Reshaping a minibinder against a Sphingobacterium DUF4468 protein

The starting design is a 94-residue helical minibinder that rests mainly its third and fourth helices against the target, a DUF4468 domain-containing protein from Sphingobacterium. Every structure and binding effect described here is computed, and none is measured.

Target sequence: MKRILLLTFMLIGCRLFAQEWKVVEWDGKSQGEIRSALKVWVADYFKSAKNVIQLDELDRIIIKGNNGIYEVSETKYGSIPVDYTLNFTIDFQIKDSKFRYLVKDLILKTPLVSFTPESLKLANDENRTAALKYKGNSRKAMESGADAIDRVLDRSKIFLSHLSEDIESIPLKTKSETENW

Starting design: LREILEFLRKNGSKRALEIAIKRLEEILEELKEEKERMGDKDEEDDEIVKDAEEYIELAKNGLPAYAYHYVGYIVVALEKLRKRLRRKRRGRGR

Predicted complex (target, then binder):
């Protein structure tokens, strides 16, 4: 009974990629000091704070970033690029001695189409099903394309995991830099 | 051929997709005519033609979200066929 209810709740709330607020403690830093440090981190991390910062207030910074993911589908006749851009938003909310962040608004896109991670996975599963109607080289090409998209999803997940780790490491990295000058 | 794929990457619209598919159909017909003129009866070239025709059908009537992939399949198949026919032509033109 209880285990069945737990599994049901997990299925209802499931997402491909975690999207939840996380709190980062930063003892000894004022709200203003944290805001300044976050802006420095953004400038270093994205190479241009000007193009990514959408909101910059004492208590809130909103970032719109992107990451290119370059994959290849192999066919009997040659290689086809399967290139996506992962768009995301980072919402920082700042208080004395801490901040919290949320990575949200995840979009995987090409010039022709845009997907949430969930809708891209669903579309890719649909493509694998459609491939079953074909045989030979056509089926293999469609399956190779689907495999490439699975790798795009996996690399997106890995990138977002590393992004979260990098954000949570900001207090330690900032302390190290100020002490080793 | 790759320029058709690049055109579609730069102009991500239904109109651009229709233009790309139409141009690829035209190129396939040109290659089929060249293949016939050469008396090319190579089964591998026949397979490439068959596959390209299947990929065109996919691009027109398949999953819209995957139209770019289907166009890419056409492009690489046609590039392969064109290279094979050119190689055979040089060998016969000596």
């Amino acid at each position: 009974m209880k285990r069945i209810l737990l599994l049901t709740f997990m299925l209802i709330g499931c997402r491909l990629f975690a999207q939840e607020w996380k709190v980062v403690e930063w003892d000894g830093k004022s709200q203003g000091e944290i805001r300044s440090a976050l802006k420095v981190w953004v400038a270093d991390y994205f190479k241009s704070a000007k193009n990514v910062i959408q909101l910059d207030e004492l208590d809130r910074i909103i970032i719109k970033g992107n990451n290119g993911i370059y994959e290849v589908s192999e066919t009997k006749y040659g290689s086809i690029p399967v290139d996506y851009t992962l768009n995301f938003t980072i919402d920082f909310q700042i208080k004395d001695s801490k901040f919290r962040y949320l990575v949200k608004d995840l979009i995987l896109k090409t010039p022709l189409v845009s997907f949430t991670p969930e809708s891209l996975k669903l579309a890719n599963d649909e493509n694998r099903t459609a491939a079953l109607k074909y045989k030979g080289n056509s089926r293999k090409a469609m399956e190779s394309g689907a495999d490439a998209i699975d790798r795009v999803l996996d690399r997106s997940k890995i990138f977002l995991s590393h992004l979260s780790e990098d954000i949570e490491s900001i207090p330690l990295k900032t302390k190290s830099e100020t002490e080793n000058w | 051929l790759r320029e058709i794929l690049e055109f579609l990457r730069k102009n991500g619209s239904k109109r651009a997709l229709e233009i790309a598919i139409k141009r690829l159909e035209e190129i396939l017909e040109e290659l089929k005519e060249e293949k016939e003129r050469m008396g090319d009866k190579d089964e591998e070239d026949d397979e490439i033609v068959k596959d390209a025709e299947e990929y065109i059908e996919l691009a027109k009537n398949g999953l819209p979200a995957y139209a770019y992939h289907y166009v890419g399949y056409i492009v690489v198949a046609l590039e392969k066929l064109r290279k094979r026919l050119r190689r055979k032509r040089r060998g016969r033109g000596r």

The binder's third helix meets target K76, Y77 and the stretch from Y134 to M142. Its fourth lies across strand residues such as target T75, I80 and V82, and helical ones such as target N127 and A141. Each step makes replacements in the parent sequence, meaning the best design so far. Residues belong to the binder unless labelled as the target's.

I48 rests on target Y77, while Y70 grazes target N127 and M142, and G72 grazes target I80. What verdict would you give I48M/Y70H/G72M? Neutral: predicted binding is flat, and the parent stays. M48 and H70 add nothing new, and M72 reaches target I80 and P81. The salt bridge from R9 to target D83 disappears, perhaps offsetting that gain.

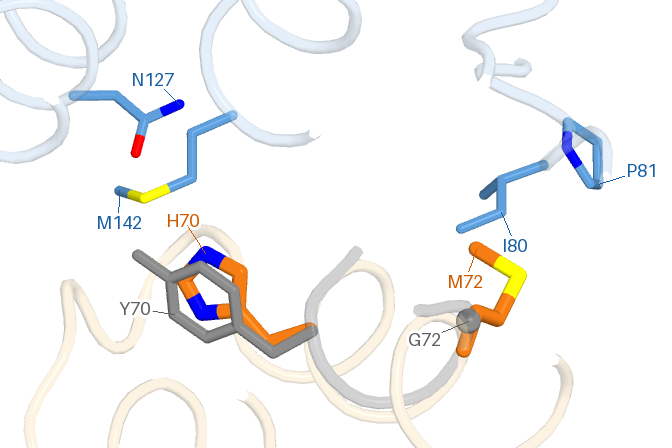
G72M and Y70H near target I80, P81, N127 and M142, with old side chains gray, new ones orange and target residues blue. Throughout, dashed lines are the polar contacts of just the one model drawn; some don't hold up in repeat predictions, and the text doesn't count them.

L58 sits against target Y134 and M142, and A77 against target Y77. Is L58F/A77W worth synthesizing for tighter binding? No, it is predicted to bind worse. F58 keeps the same partners, and W77 adds target A141 and a hydrogen bond to target T75. However, Y55 leaves target Y77 and E47 loses its bond to target N137, suggesting that the larger rings displace their neighbours.

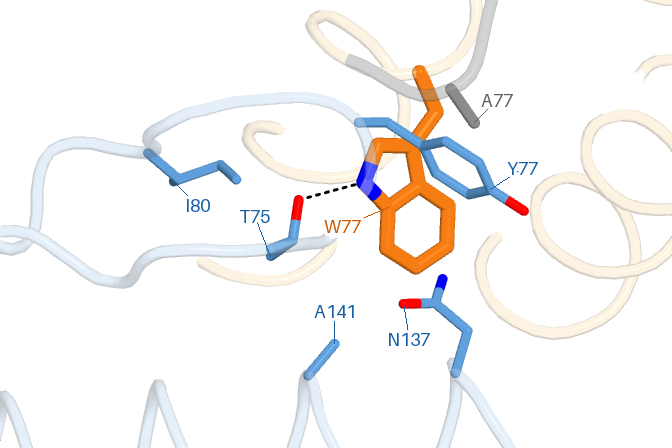
A77W among target T75, Y77, I80, N137 and A141.

R9 pairs with target D83, D51 hydrogen-bonds to target Y77 and N137, and K80 leans on target Y77. Is R9Q/D51N/K80R a tighter or looser binder than the parent? Neither, by prediction. Q9 gives up the salt bridge, N51 preserves both hydrogen bonds, and R80 adds one to the backbone of target K76. Position 51 apparently can do without its charge.

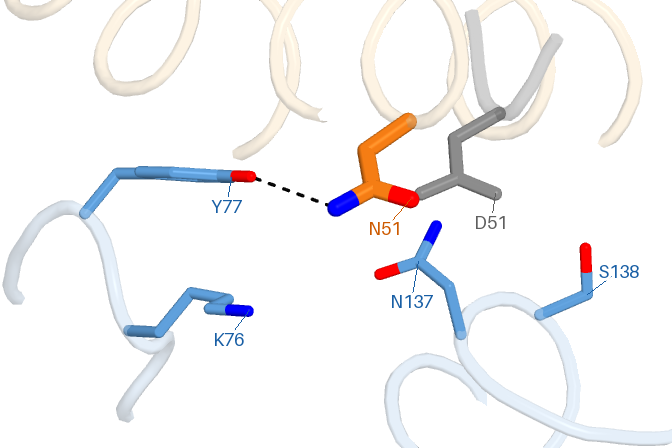
D51N beside target K76, Y77, N137 and S138.

A65 touches target F115, while Y73 lies against target T75, I80 and A141, hydrogen-bonding to the alanine's backbone. How would you characterise A65G/Y73W? Neutral: modelled binding is unaltered. G65 only brushes the target, and W73 trades target I80 and the hydrogen bond for target M142, plausibly an even exchange.

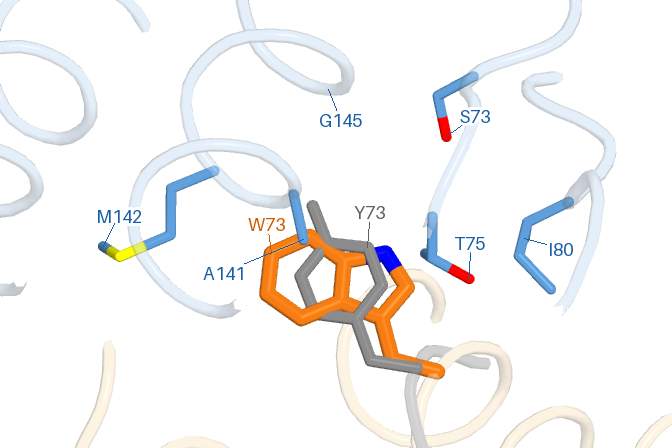
Y73W among target S73, T75, I80, A141, M142 and G145.

S13, in a loop, skims target L112, and K80 lies on target Y77. Were the binder to carry S13T/K80R, how would it fare? Likely on par with the parent, the prediction says. T13 remains peripheral, and R80 again bonds to the backbone of target K76, a link that seems to count for little.

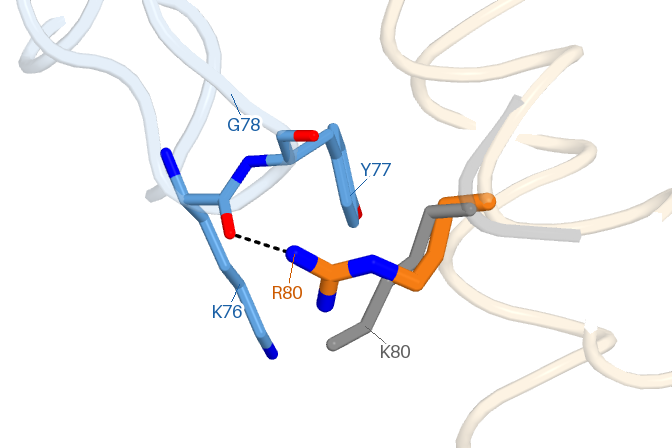
K80R beside target K76, Y77 and G78.

Y55 contacts target Y77 and S138, and A77 also meets target Y77. What is your verdict on Y55E/A77L? Neutral: computed binding holds level. E55 has no lasting partner, L77 stays on the tyrosine, and E47 loses its polar links. New contacts from E44 to target Y77 and from Y68 to target T110 and P111 may compensate.

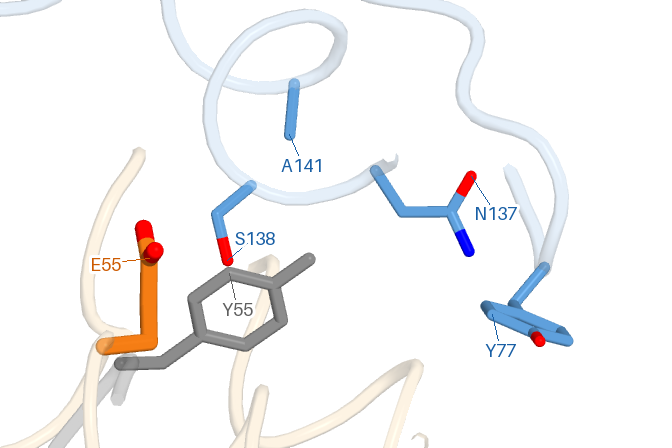
Y55E near target Y77, N137, S138 and A141.

D51 hydrogen-bonds to target Y77 and N137, and Y68 covers target L112. Is D51T/Y68Q worth making? No, weaker binding is expected. Both new residues still touch the target, but T51 makes neither hydrogen bond. Threonine may be too short for the job asparagine managed, though polar glutamine against a leucine could also be responsible.

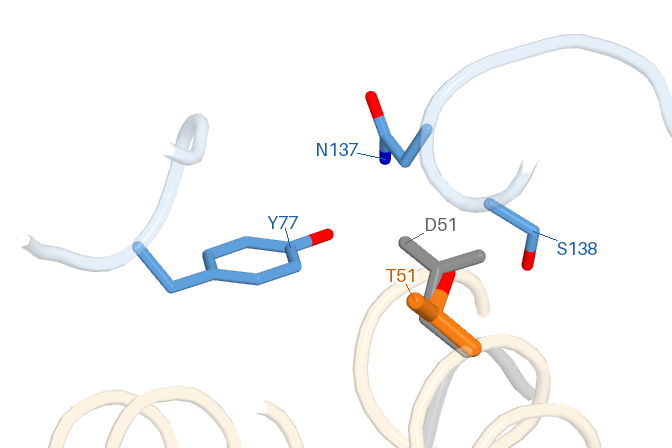
D51T beside target Y77, N137 and S138.

L58 meets target Y134 and M142, while the loop residue L63 meets target E126 and N127. Does L58I/L63I bind more tightly or more loosely? Neither: predicted affinity matches the parent's. Both isoleucines keep these partners, so the sites seem to accept different branching at the same size.

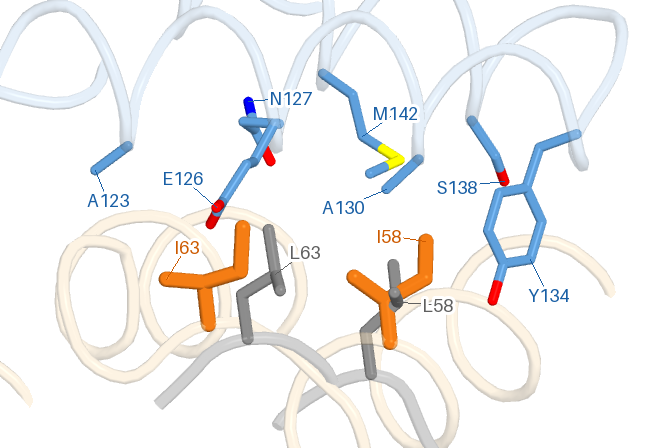
L63I and L58I near target E126, N127, Y134 and M142.

R9 forms its salt bridge with target D83, and Y68 rests on target L112. What is the effect of R9V/Y68M? Neutral, according to the prediction. V9 merely grazes target P111, while M68 keeps a nonpolar surface on the leucine. The salt bridge looks dispensable.

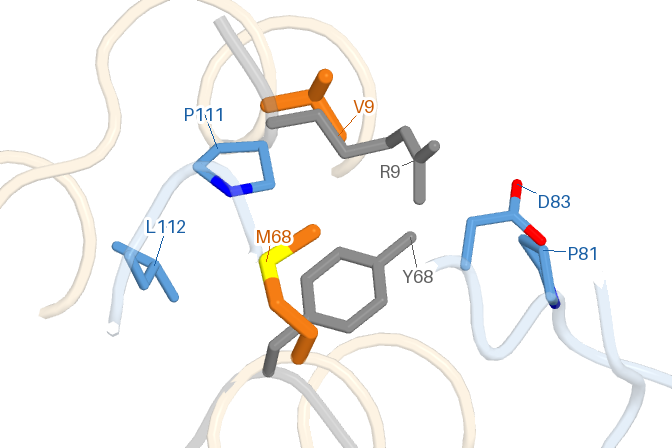
Y68M and R9V near target P81, D83, P111 and L112.

Y66 hydrogen-bonds to target N124 and presses on target N127 and I149, while Y73 sits among target T75, I80 and A141. How would a binder carrying Y66M/Y73W fare? It is predicted to do better, and it becomes the parent sequence. M66 contacts target N127 and G145, W73 reaches target M142, and both W73 and H69 hydrogen-bond to target S73. Flexible methionine may let the fourth helix settle more comfortably. Y73W brought no gain alongside A65G, which hints at Y66M or the pairing without isolating either.

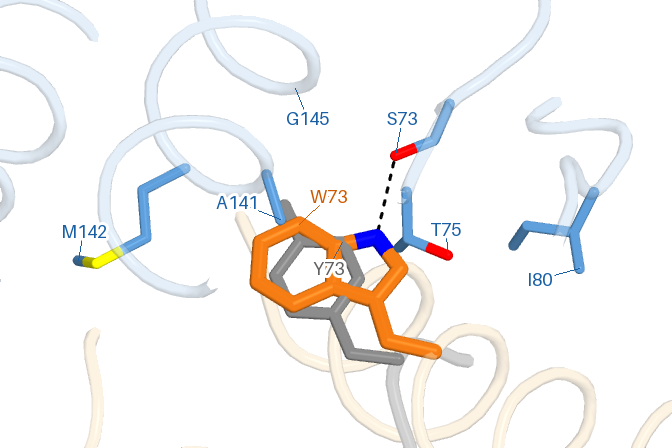
Y73W surrounded by target S73, T75, I80, A141, M142 and G145.

In the first helix, R2 brushes target S79, I80 and P81, and L8 lies against target L112. What verdict does R2S/L8G earn? Strongly unfavourable: predicted binding falls sharply. S2 loses touch, G8 scarcely reaches the leucine, and H69 loses its bond to target S73. Glycine removes a hydrophobic side chain and tends to destabilise helices, so the damage may extend to the binder's fold.

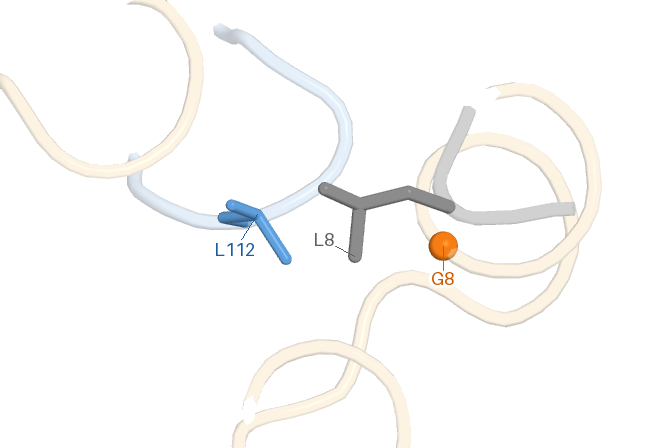
L8G beside target L112.

L63 touches target E126 and N127, A65 touches target F115, and W73 bonds to target S73 while contacting target T75, A141 and M142. Is L63N/A65S/W73Y worth synthesizing? Yes, it is predicted to bind better, and all three replacements carry forward. N63 hydrogen-bonds to target E126 and S65 to target N127, while Y73 bonds to both target S73 and the backbone of target A141. Small polar side chains plausibly suit the polar face of the target's helix, though the credit cannot be divided.

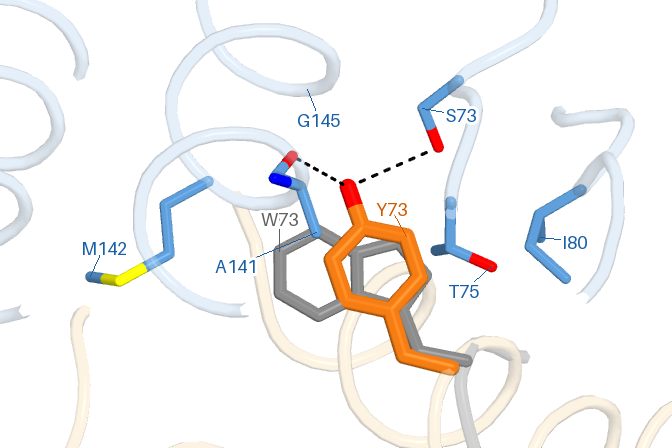
W73Y among target S73, T75, I80, A141, M142 and G145.

R9 pairs with target D83 in this parent, and Y73 makes the two hydrogen bonds just described. Is R9K/Y73F tighter or looser? Neither, as modelled, so the parent stays. K9 retains the salt bridge, and F73 keeps the packing without either hydrogen bond. The ring probably matters more than its hydroxyl.

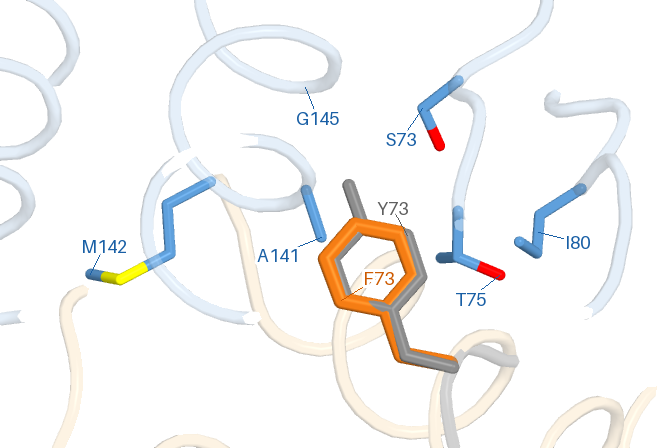
Y73F among target S73, T75, I80, A141, M142 and G145.

I48 leans on target Y77, while S65 touches target F115 and bonds to target N127. How would you describe the effect of I48L/S65F? Unfavourable: predicted binding suffers. L48 keeps its partner, and F65 spreads across target V113, F115, L120, A123 and N124 but loses the hydrogen bond. Polar contacts along the third helix also rearrange, so the ring may be wedging the binder out of place.

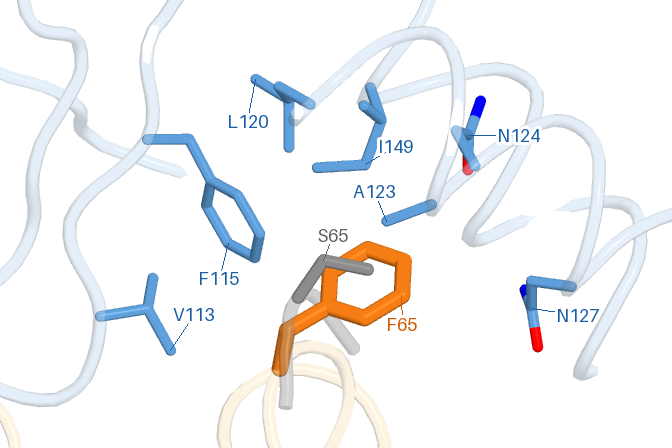
S65F among target V113, F115, L120, A123, N124, N127 and I149.

G12, in a loop, skims target P111 and L112, Y55 lies on target S138 and A141, and Y73 holds its site between target I80 and A141. How would G12L/Y55F/Y73W fare? Far worse than the parent, by prediction. L12 meets target L112 as L8 loses it, F55 adds target Y77, and W73 adds target M142 but makes no hydrogen bonds. Tryptophan was tolerated earlier, so suspicion falls on the combination, or on leucine straining a loop that may need glycine.

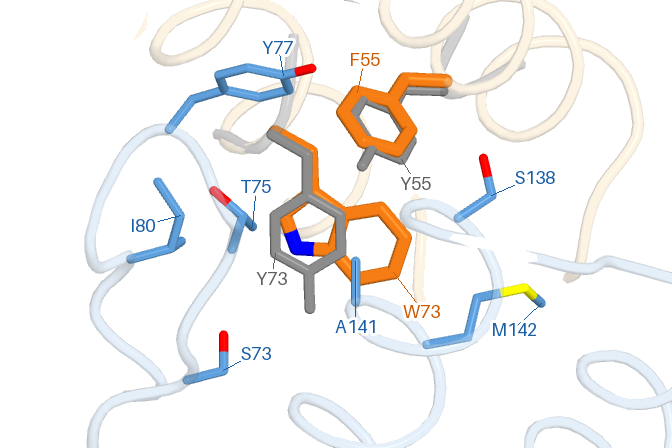
Y73W and Y55F near target S73, T75, Y77, I80, S138, A141 and M142.

Y55 touches target S138 and A141, and Y68 covers target V82, P111 and L112. What verdict would you give Y55F/Y68R? Unfavourable: computed binding goes down. F55 keeps its partners and adds target Y77, but R68 makes only glancing contacts, and L8 leaves target L112. Charged arginine probably suits this nonpolar patch poorly, although F55 cannot be cleared.

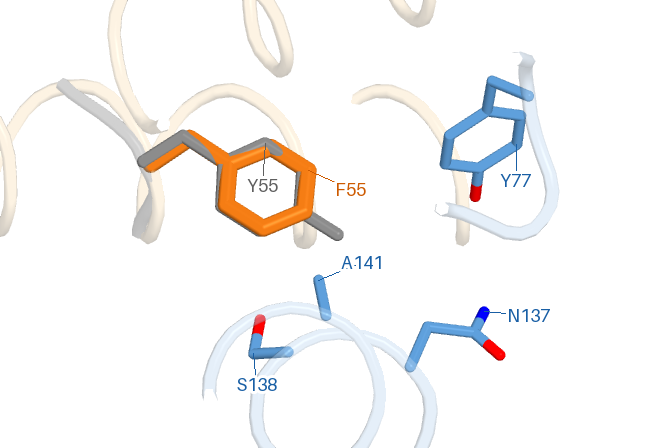
Y55F near target Y77, N137, S138 and A141.

N63 touches target A123 and bonds to target E126, while S65 bonds to target N127. Is N63G/S65A worth making? No, it is expected to bind less well. G63 has no stable partner, and A65 keeps only target F115. Both hydrogen bonds vanish, supporting the idea that this polar pair contributes.

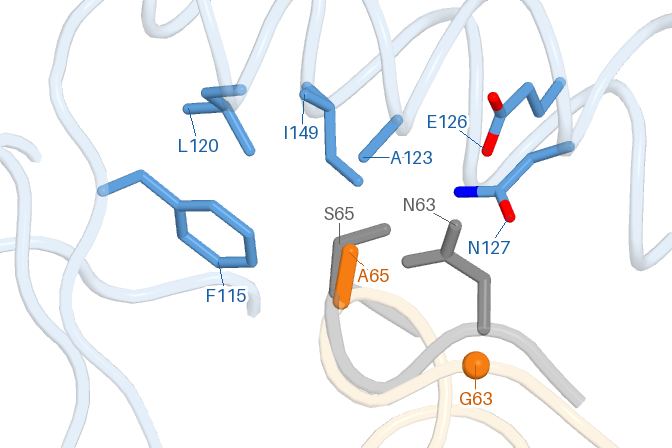
S65A and N63G near target F115, A123, E126 and N127.

G12 and S13 both lightly touch target L112, and Y73 contacts target S73, T75, I80 and A141. Is G12T/S13A/Y73L tighter or looser than the parent? Looser, the prediction says. T12 falls out of contact, A13 meets target L112 as L8 leaves it, and L73 no longer reaches target S73. Leucine may fill this site less well than a ring, but the altered loop is an equally plausible cause.

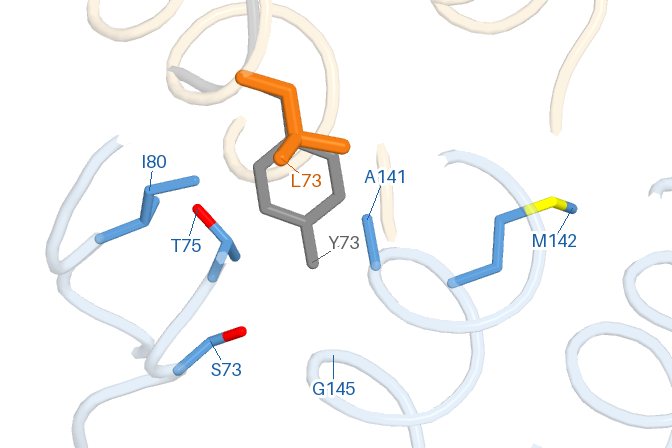
Y73L among target S73, T75, I80, A141, M142 and G145.

The best design overall carries L63N/A65S/Y66M, with position 73 back to tyrosine. It is predicted to bind far better than the start, and its interface is modelled with confidence.

Final design: LREILEFLRKNGSKRALEIAIKRLEEILEELKEEKERMGDKDEEDDEIVKDAEEYIELAKNGNPSMAYHYVGYIVVALEKLRKRLRRKRRGRGR

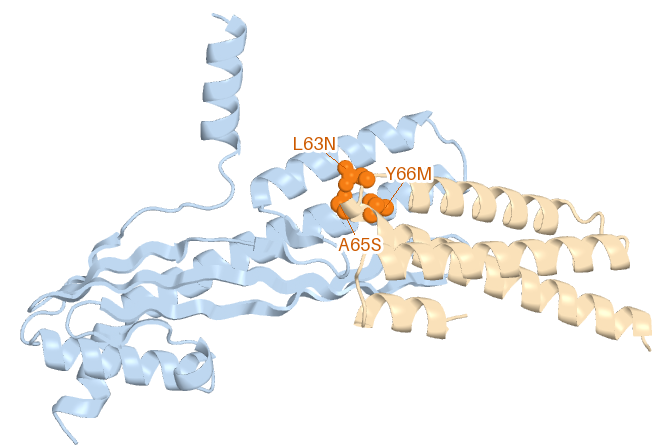
The whole final complex, with the target pale blue, the binder pale orange and side chains that differ from the start as orange spheres.

For this target, the predictions favor an aromatic ring at binder position 73, between target T75, I80 and A141, and methionine at 66, against target N127, G145 and I149. They favor small hydrogen-bonding residues at 63 and 65 for target E126 and N127, and aspartate or asparagine at 51 for target Y77 and N137. Leucine at 8 and tyrosine or methionine at 68 suit the nonpolar patch around target L112, while leucine or isoleucine at 58 suits target Y134 and M142. The salt bridge at 9 appears optional.

Because replacements came in groups, the cautions are tentative. The predictions argue against glycine at 8, giving up glycine at 12, glutamine or arginine at 68, and new rings at 58, 65 or 77, and they give no reason to trade tyrosine for phenylalanine at 55. Bulk that simply touches more of the target is no reliable route to tighter predicted binding.